Side-chain replacements in a minibinder against ribosomal protein uS9

A histidine, able both to pack against other side chains and to form hydrogen bonds, sat in a loop at the modelled binding site on bacterial small ribosomal subunit protein uS9. The strands beside it presented a hydrophobic patch and a group of basic residues.

Target sequence: MQETKEKFIQKTGRRKTAIARVRLLKPGKGHIIVNEQPVDHYFSDIYRAENHILKPLILVGLDKKFDLSIKVEGGGKNAQIDAIKLAIARTIISYDEKYKTTLKKEGFLTRDSRMKERKKYGLKRARKAPQFRKR

Starting binder sequence, 93 residues: EEYDLSPDSIAKMMLANYVPPEALESPEARRLKKELVEAAERGDEEEVKRIARELFKIAKGPDYEPSEETLAGIASKGPFILRVRALDEAERQ

A model of the two together, with the target as the first chain:
């Protein structure tokens, strides 16, 4: 019998109408389950979905140190992946705050995908329209 | 409440991405899947790997040998799946 309280970190992330709840489990080997299914099964229509989900962990070198239990609902599958990535980033910060600056610089702590597109391409306009404010 | 701890459900998750479940429907494969889960519940990693080898031979042929990395991956999935299922059940209380 596991003798202790389960040590895990749980955070949520949102993107549009998608809501993701992520448990970060330690110790781990990089295993992932989404809605009681393998990643490739749940996200079968999205190319390289597991890679996208793991980006925040890969960035900070923790992708093989933890296991992930993910519950996601609402929105489309791409929005769900974005929600999951935000939730994972928040679990990493809760695990050790030293990673916050790195995750923030790479755009993993924002719901606004414009920040990620700007960093990726170095473009001053990641969107077609120069809309500056979302309120 | 649903209890998703049936031996077949757990074995299916442990073997996901390695073996299609339809390849493991024979009575021998079902017995081995139950034994696989029982070994995982005991934390007997060596036994999990041994049984996984037998399941690969059923699914892919008697000459098939999975890599040690594959076997280690399967052995580590058992505790992970069981842990997740226990946490999910605790939330339903």
């Amino acid at each position: 019998m596991q003798e202790t309280k389960e040590k895990f970190i749980q955070k949520t992330g949102r993107r549009k109408t998608a809501i993701a709840r992520v448990r970060l489990l330690k110790p781990g080997k990089g295993h992932i389950i989404v809605n009681e299914q393998p990643v490739d099964h749940y996200f079968s229509d999205i190319y390289r979905a597991e890679n996208h989900i793991l980006k925040p962990l890969i960035l900070v070198g923790l992708d093989k140190k933890f296991d992930l239990s993910i519950k996601v609902e609402g929105g489309g599958k791409n929005a769900q992946i974005d929600a999951i990535k935000l939730a994972i980033a928040r679990t990493i910060i809760s695990y050790d705050e030293k990673y916050k600056t790195t995750l923030k610089k790479e755009g993993f702590l924002t719901r606004d995908s414009r920040m990620k597109e700007r960093k990726k391409y170095g473009l001053k306009r990641a969107r077609k329209a120069p809309q500056f404010r979302k309120r | 409440e649903e209890y998703d701890l049936s031996p077949d459900s757990i074995a299916k998750m442990m073997l996901a991405n390695y073996v299609p479940p339809e390849a493991l429907e024979s009575p021998e494969a079902r017995r081995l899947k139950k034994e696989l889960v029982e070994a995982a519940e005991r934390g007997d990693e060596e036994e999990v790997k041994r049984i996984a080898r037998e399941l690969f031979k059923i699914a892919k042929g008697p000459d098939y040998e999975p890599s040690e990395e594959t076997l280690a991956g399967i052995a580590s999935k058992g505790p992970f799946i069981l842990r997740v299922r226990a946490l999910d059940e605790a939330e339903r209380q």

Every structure and every judgment of binding here came from computation, and none from experiment.

In the starting model, the binder's fourth helix ran from that histidine, H31, across the target's hydrophobic L25 and I33 to its basic R21, R23 and K71. The binder's first helix lay against target I33, Q37 and P38. A script made replacements in the working design, meaning the best so far, and each new design was compared with it. Replaced residues below always belong to the binder, and their contact partners to the target.

1. The first design combined A52L in the third helix with G73W, F80M and D88E in the fourth. A52 had no stable contact, G73 grazed target H31, and F80 nestled among L25, H31, I32, I33, D67 and L68. D88 formed salt bridges with R23 and K71. The result was a large predicted loss. The binder could not be placed reliably, and no single replacement could be blamed.

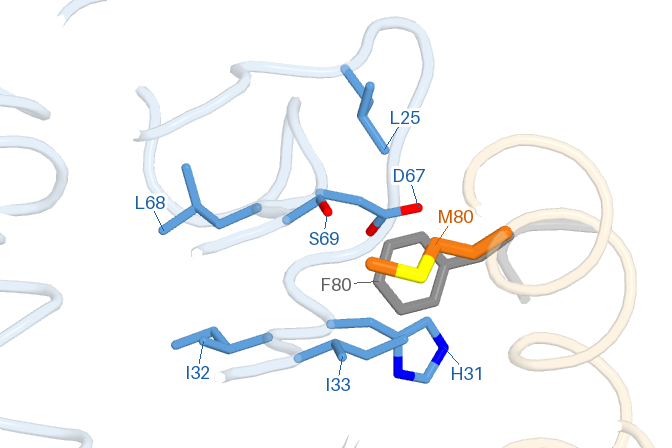
F80M near target L25, H31 and I33, with the old side chain gray, the new one orange and target residues blue. Here and below, any dashes link polar atoms that lie close in one sampled model; a bond that most other predictions lack is treated as absent in the text.

2. L87V and E91Y altered the end of the fourth helix, where L87 rested against target E6, F8 and R23, and E91 paired with R21 and R23. Together they were predicted to impair binding severely. No dependable pose emerged, but valine's shorter reach and the removal of a negative charge beside the arginines were both plausible causes.

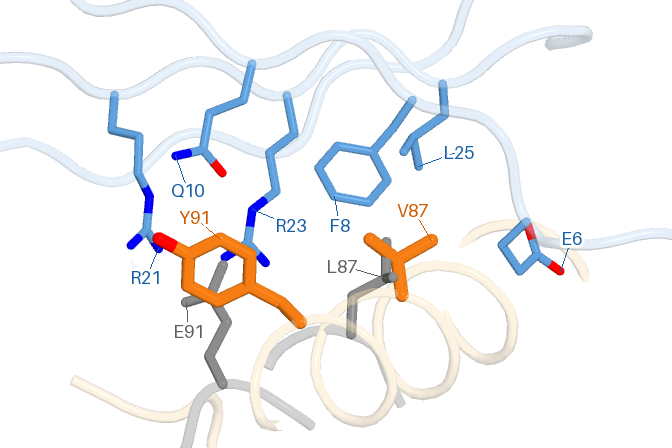
L87V and E91Y beside target F8, R21 and R23.

3. This design carried M13F, K77Y, F80Y and R83K. M13, in the first helix, touched target I33, Q37 and P38, while K77 lay against H31 and F80 covered the hydrophobic patch. R83 contacted L25, paired with E6 and hydrogen-bonded to the backbone of K7 and K26. Predicted binding fell sharply, with no trustworthy complex to show why.

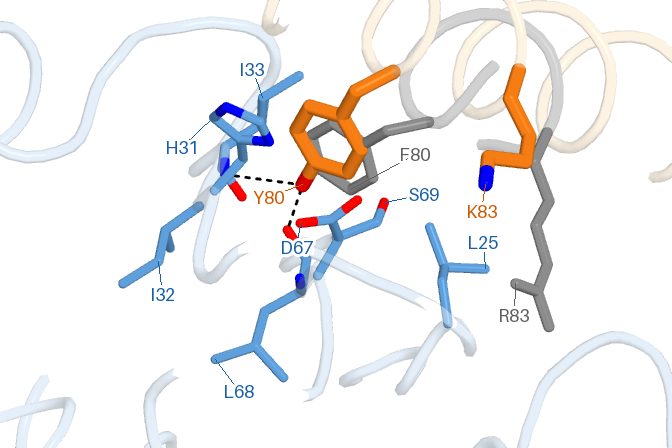
F80Y and R83K with target L25, H31, I33 and D67.

4. M13W, K77V, F80Y and D88Q came together, at residues that respectively met the target around P38, at H31, on the hydrophobic patch and at R23 and K71. A large predicted loss followed. The binder's position was uncertain, and the effects of altered shape and lost charge could not be separated.

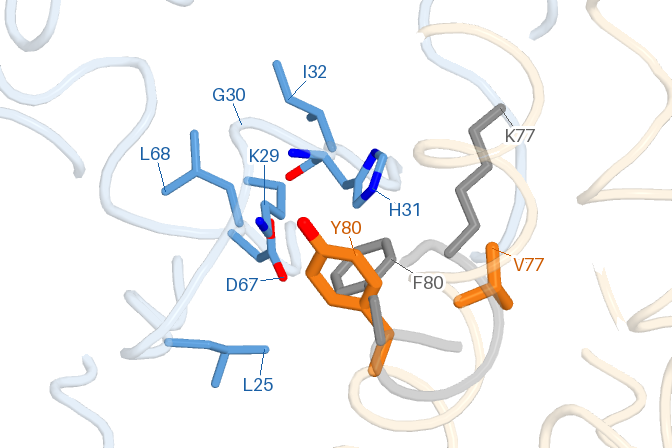
F80Y and K77V with target L25, K29, H31 and D67.

5. A16G, at a first-helix residue touching target P38, accompanied F80M on the hydrophobic patch. The pair was predicted to impair binding. G16 made no lasting contact, and M80 kept L25, H31, I33 and D67 but lost I32 and L68. Flexible methionine probably filled the site less fully than the ring, although glycine could also have cost packing or helix stability.

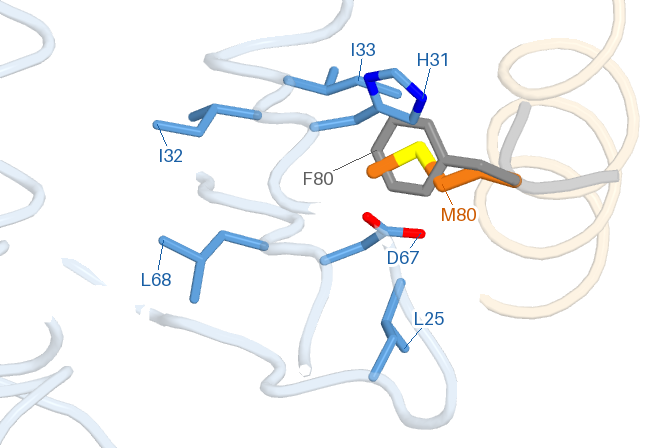
F80M among target L25, H31, I32, I33, D67 and L68.

6. R83G, L87I, D88E and E91R changed the stretch of the fourth helix that contacted target E6, F8, L25 and the basic group. The predicted loss was large, and the model settled on no reliable arrangement. Arginine at 91 may have repelled target R21 and R23, though the other replacements could have contributed.

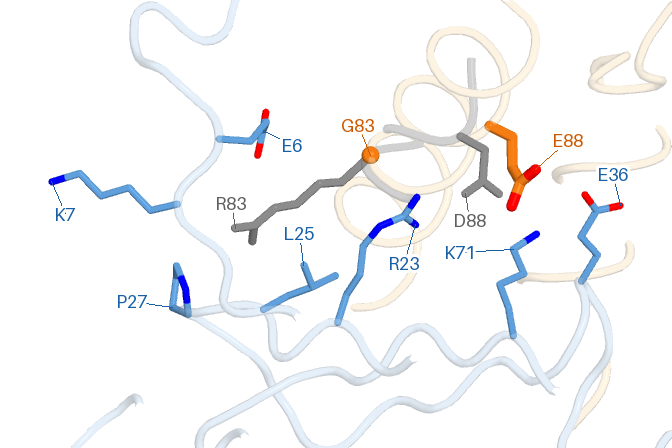
R83G and D88E with target E6, R23, E36 and K71.

7. D88Q was made alone, at the aspartate that bridged target R23 and K71 while lying close to the like-charged E36. It was predicted to impair binding greatly, leaving no credible pose. Since neutral glutamine cannot form salt bridges, attraction to the basic pair probably mattered more than any repulsion from E36.

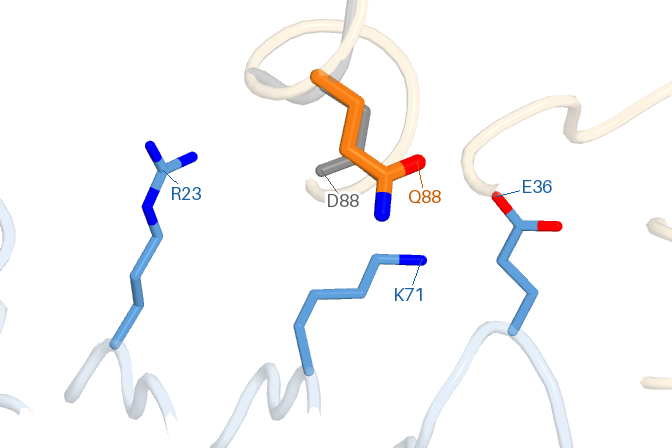
D88Q beside target R23, E36 and K71.

8. G73I and F80N replaced the glycine that skimmed target H31 and the ring on the hydrophobic patch. They brought a large predicted loss. The binder's placement was unresolved, but small, polar asparagine seemed a poor match for L25 and I33. The isoleucine's share was unknown.

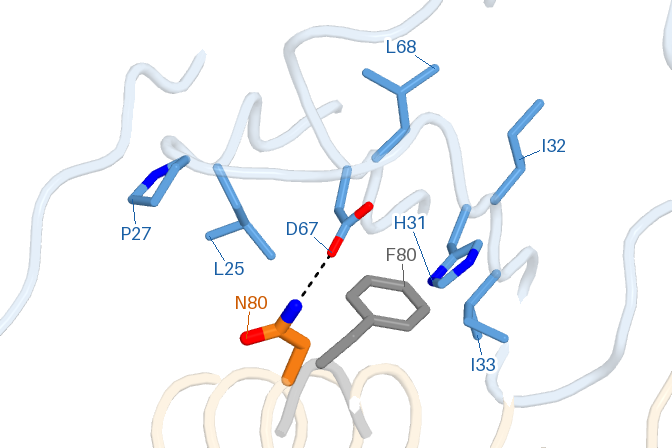
F80N with target L25, H31, I33 and L68.

9. L5F changed a leucine in the binder's N-terminal loop that had no persistent target contact. It produced a predicted gain, and this variant became the working design. F5 packed against I33 and E36, suggesting that the larger ring reached surface the leucine had left uncovered.

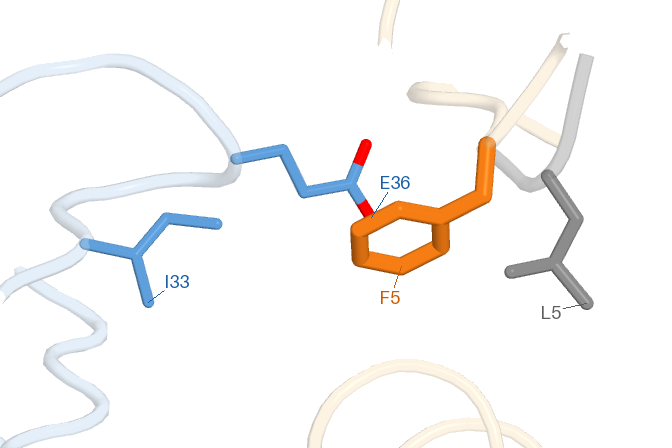
L5F beside target I33 and E36.

10. Y3H, at a loop residue resting on target E36, was combined with K77Y, R83Y and D88Q. K77 had touched H31, R83 had engaged E6, L25 and nearby backbone, and D88 had paired with R23 and K71. The outcome was a large predicted loss. H3 only brushed E36, Y83 kept just L25, and Q88 made no salt bridges. Binder V84 and L87 also lost contact with I33 and R23, respectively. Y77 stayed on H31 and added a hydrogen bond to the I32 backbone. Given design 7, the missing charge at 88 was a likely contributor.

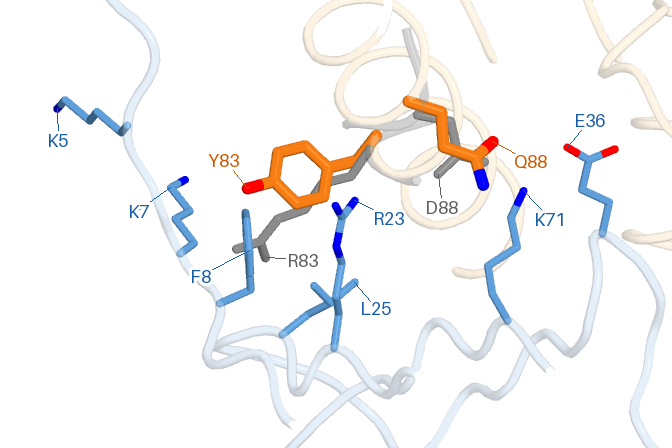
R83Y and D88Q with target R23, L25, E36 and K71.

11. D4G and G73Y replaced residues that scarcely reached target E36 and H31, respectively. The pair was predicted to improve binding and was carried forward. G4 formed a backbone-to-backbone hydrogen bond with E36, Y73 both packed against H31 and hydrogen-bonded to it, and binder S76 gained contact with K29. Glycine may have let the loop approach by removing a like charge, while tyrosine suited the histidine's aromatic and polar character. Neither was tested alone.

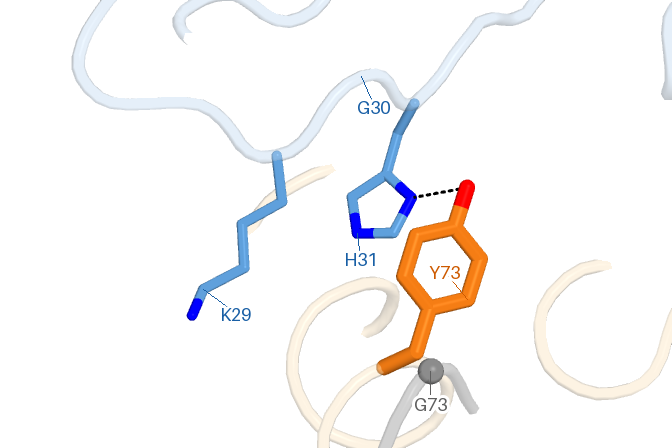
G73Y beside target K29, G30 and H31.

12. M13Y and K77N changed the methionine lying on target I33, Q37 and P38 and the lysine against H31. Predicted binding dropped steeply. Yet both new residues retained that packing and added hydrogen bonds, Y13 to the I32 backbone and N77 to H31. Although binder A16 lost touch with P38, the contacts did not readily explain so large a loss.

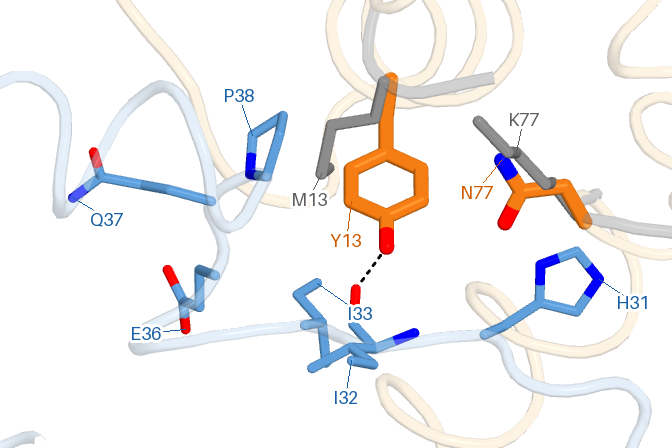
M13Y and K77N with target H31, I32, Q37 and P38.

13. S9G in the first helix, E25D in a loop, and P79E and I81L in the fourth helix all replaced residues without stable target contacts. A predicted gain resulted, and all four entered the working design. Only L81 reached the target, grazing I33, while binder A16 lost its contact with P38. These contacts left the gain unexplained, though removing a proline might have steadied the helix.

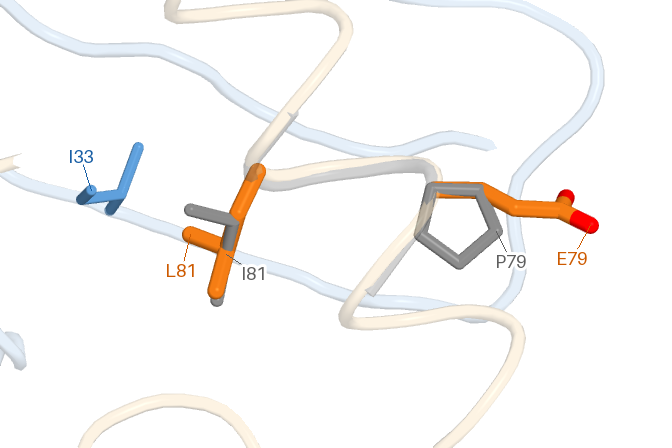
I81L and P79E with target I33.

14. F80K and E91W replaced the ring on the hydrophobic patch and the glutamate paired with target R21 and R23. This design was predicted to impair binding heavily and gave no convincing complex. Placing a charge on nonpolar surface and giving up salt bridges were both likely costs.

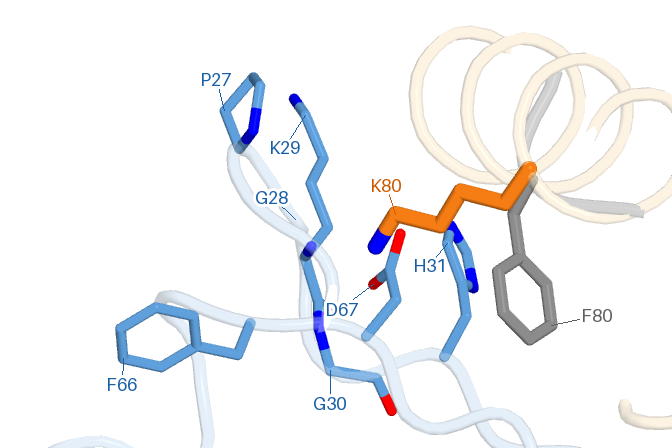
F80K near target P27, H31 and D67.

15. R83D reversed the charge of an arginine that by then touched target L25 and hydrogen-bonded to the backbone of E6 and K26. Predicted binding was essentially unchanged, and the working design kept arginine. D83 made no regular contact, and target I33 gained packing from binder L81 while losing it from M13. The arginine's contacts therefore appeared dispensable in this background.

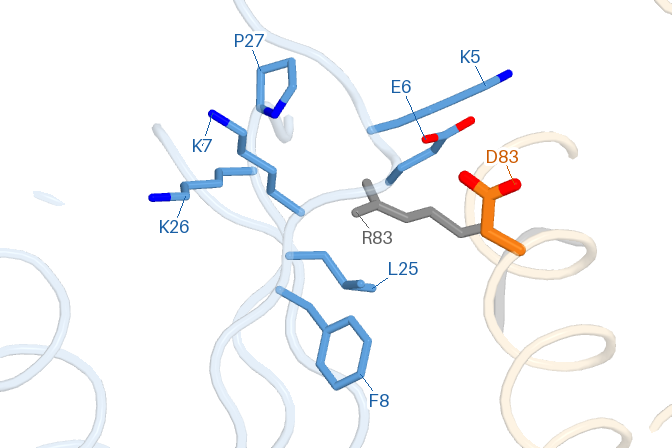
R83D with target E6, K7, L25 and K26.

16. F5Y added a hydroxyl to the loop ring that lay against target I33 and E36. It gave neither a clear predicted gain nor a loss and was not retained. Y5 kept the same partners, suggesting that the ring supplied the useful contact and the hydroxyl added little.

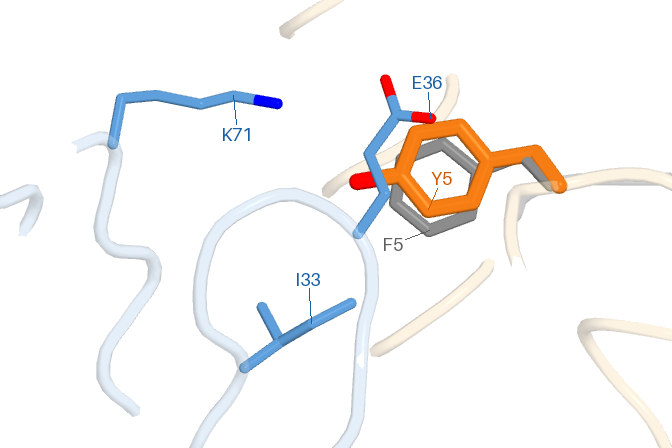
F5Y beside target I33, E36 and K71.

Design 13 was the best overall. It carried D4G, L5F, S9G, E25D, G73Y, P79E and I81L, and showed a large predicted gain over the start, with a confidently modelled interface.

Final binder sequence: EEYGFSPDGIAKMMLANYVPPEALDSPEARRLKKELVEAAERGDEEEVKRIARELFKIAKGPDYEPSEETLAYIASKGEFLLRVRALDEAERQ

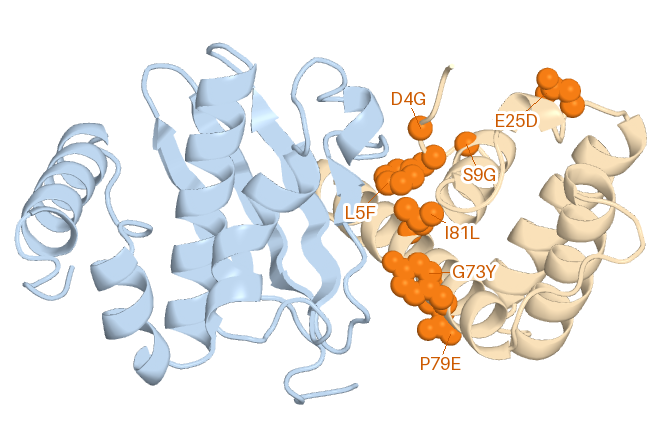
The final complex, with the target pale blue, the binder pale orange and side chains that differ from the start as orange spheres.

The predictions favored a binder whose fourth helix matched the target's hydrophobic patch and basic group in turn. Phenylalanine at binder position 80 covered the patch, with nonpolar V84 and L87 packing further along. Every design with methionine, tyrosine, asparagine or lysine at 80 fared worse, though always alongside other replacements. Acidic side chains at 88 and 91 complemented target R21, R23 and K71, with the clearest evidence for aspartate at 88.

Around this core, the predictions favored an aromatic ring at binder position 5 against target I33 and E36. They also favored, as a pair, glycine at 4 beside E36 and tyrosine at 73 against H31. Position 83 tolerated charge reversal, whereas M13 and K77 were best left in place, since replacing them together brought a large predicted loss despite new hydrogen bonds. Above all, the predictions argued against neutralizing D88 and against combinations that gave up the phenylalanine at 80 or the negative charge at 91.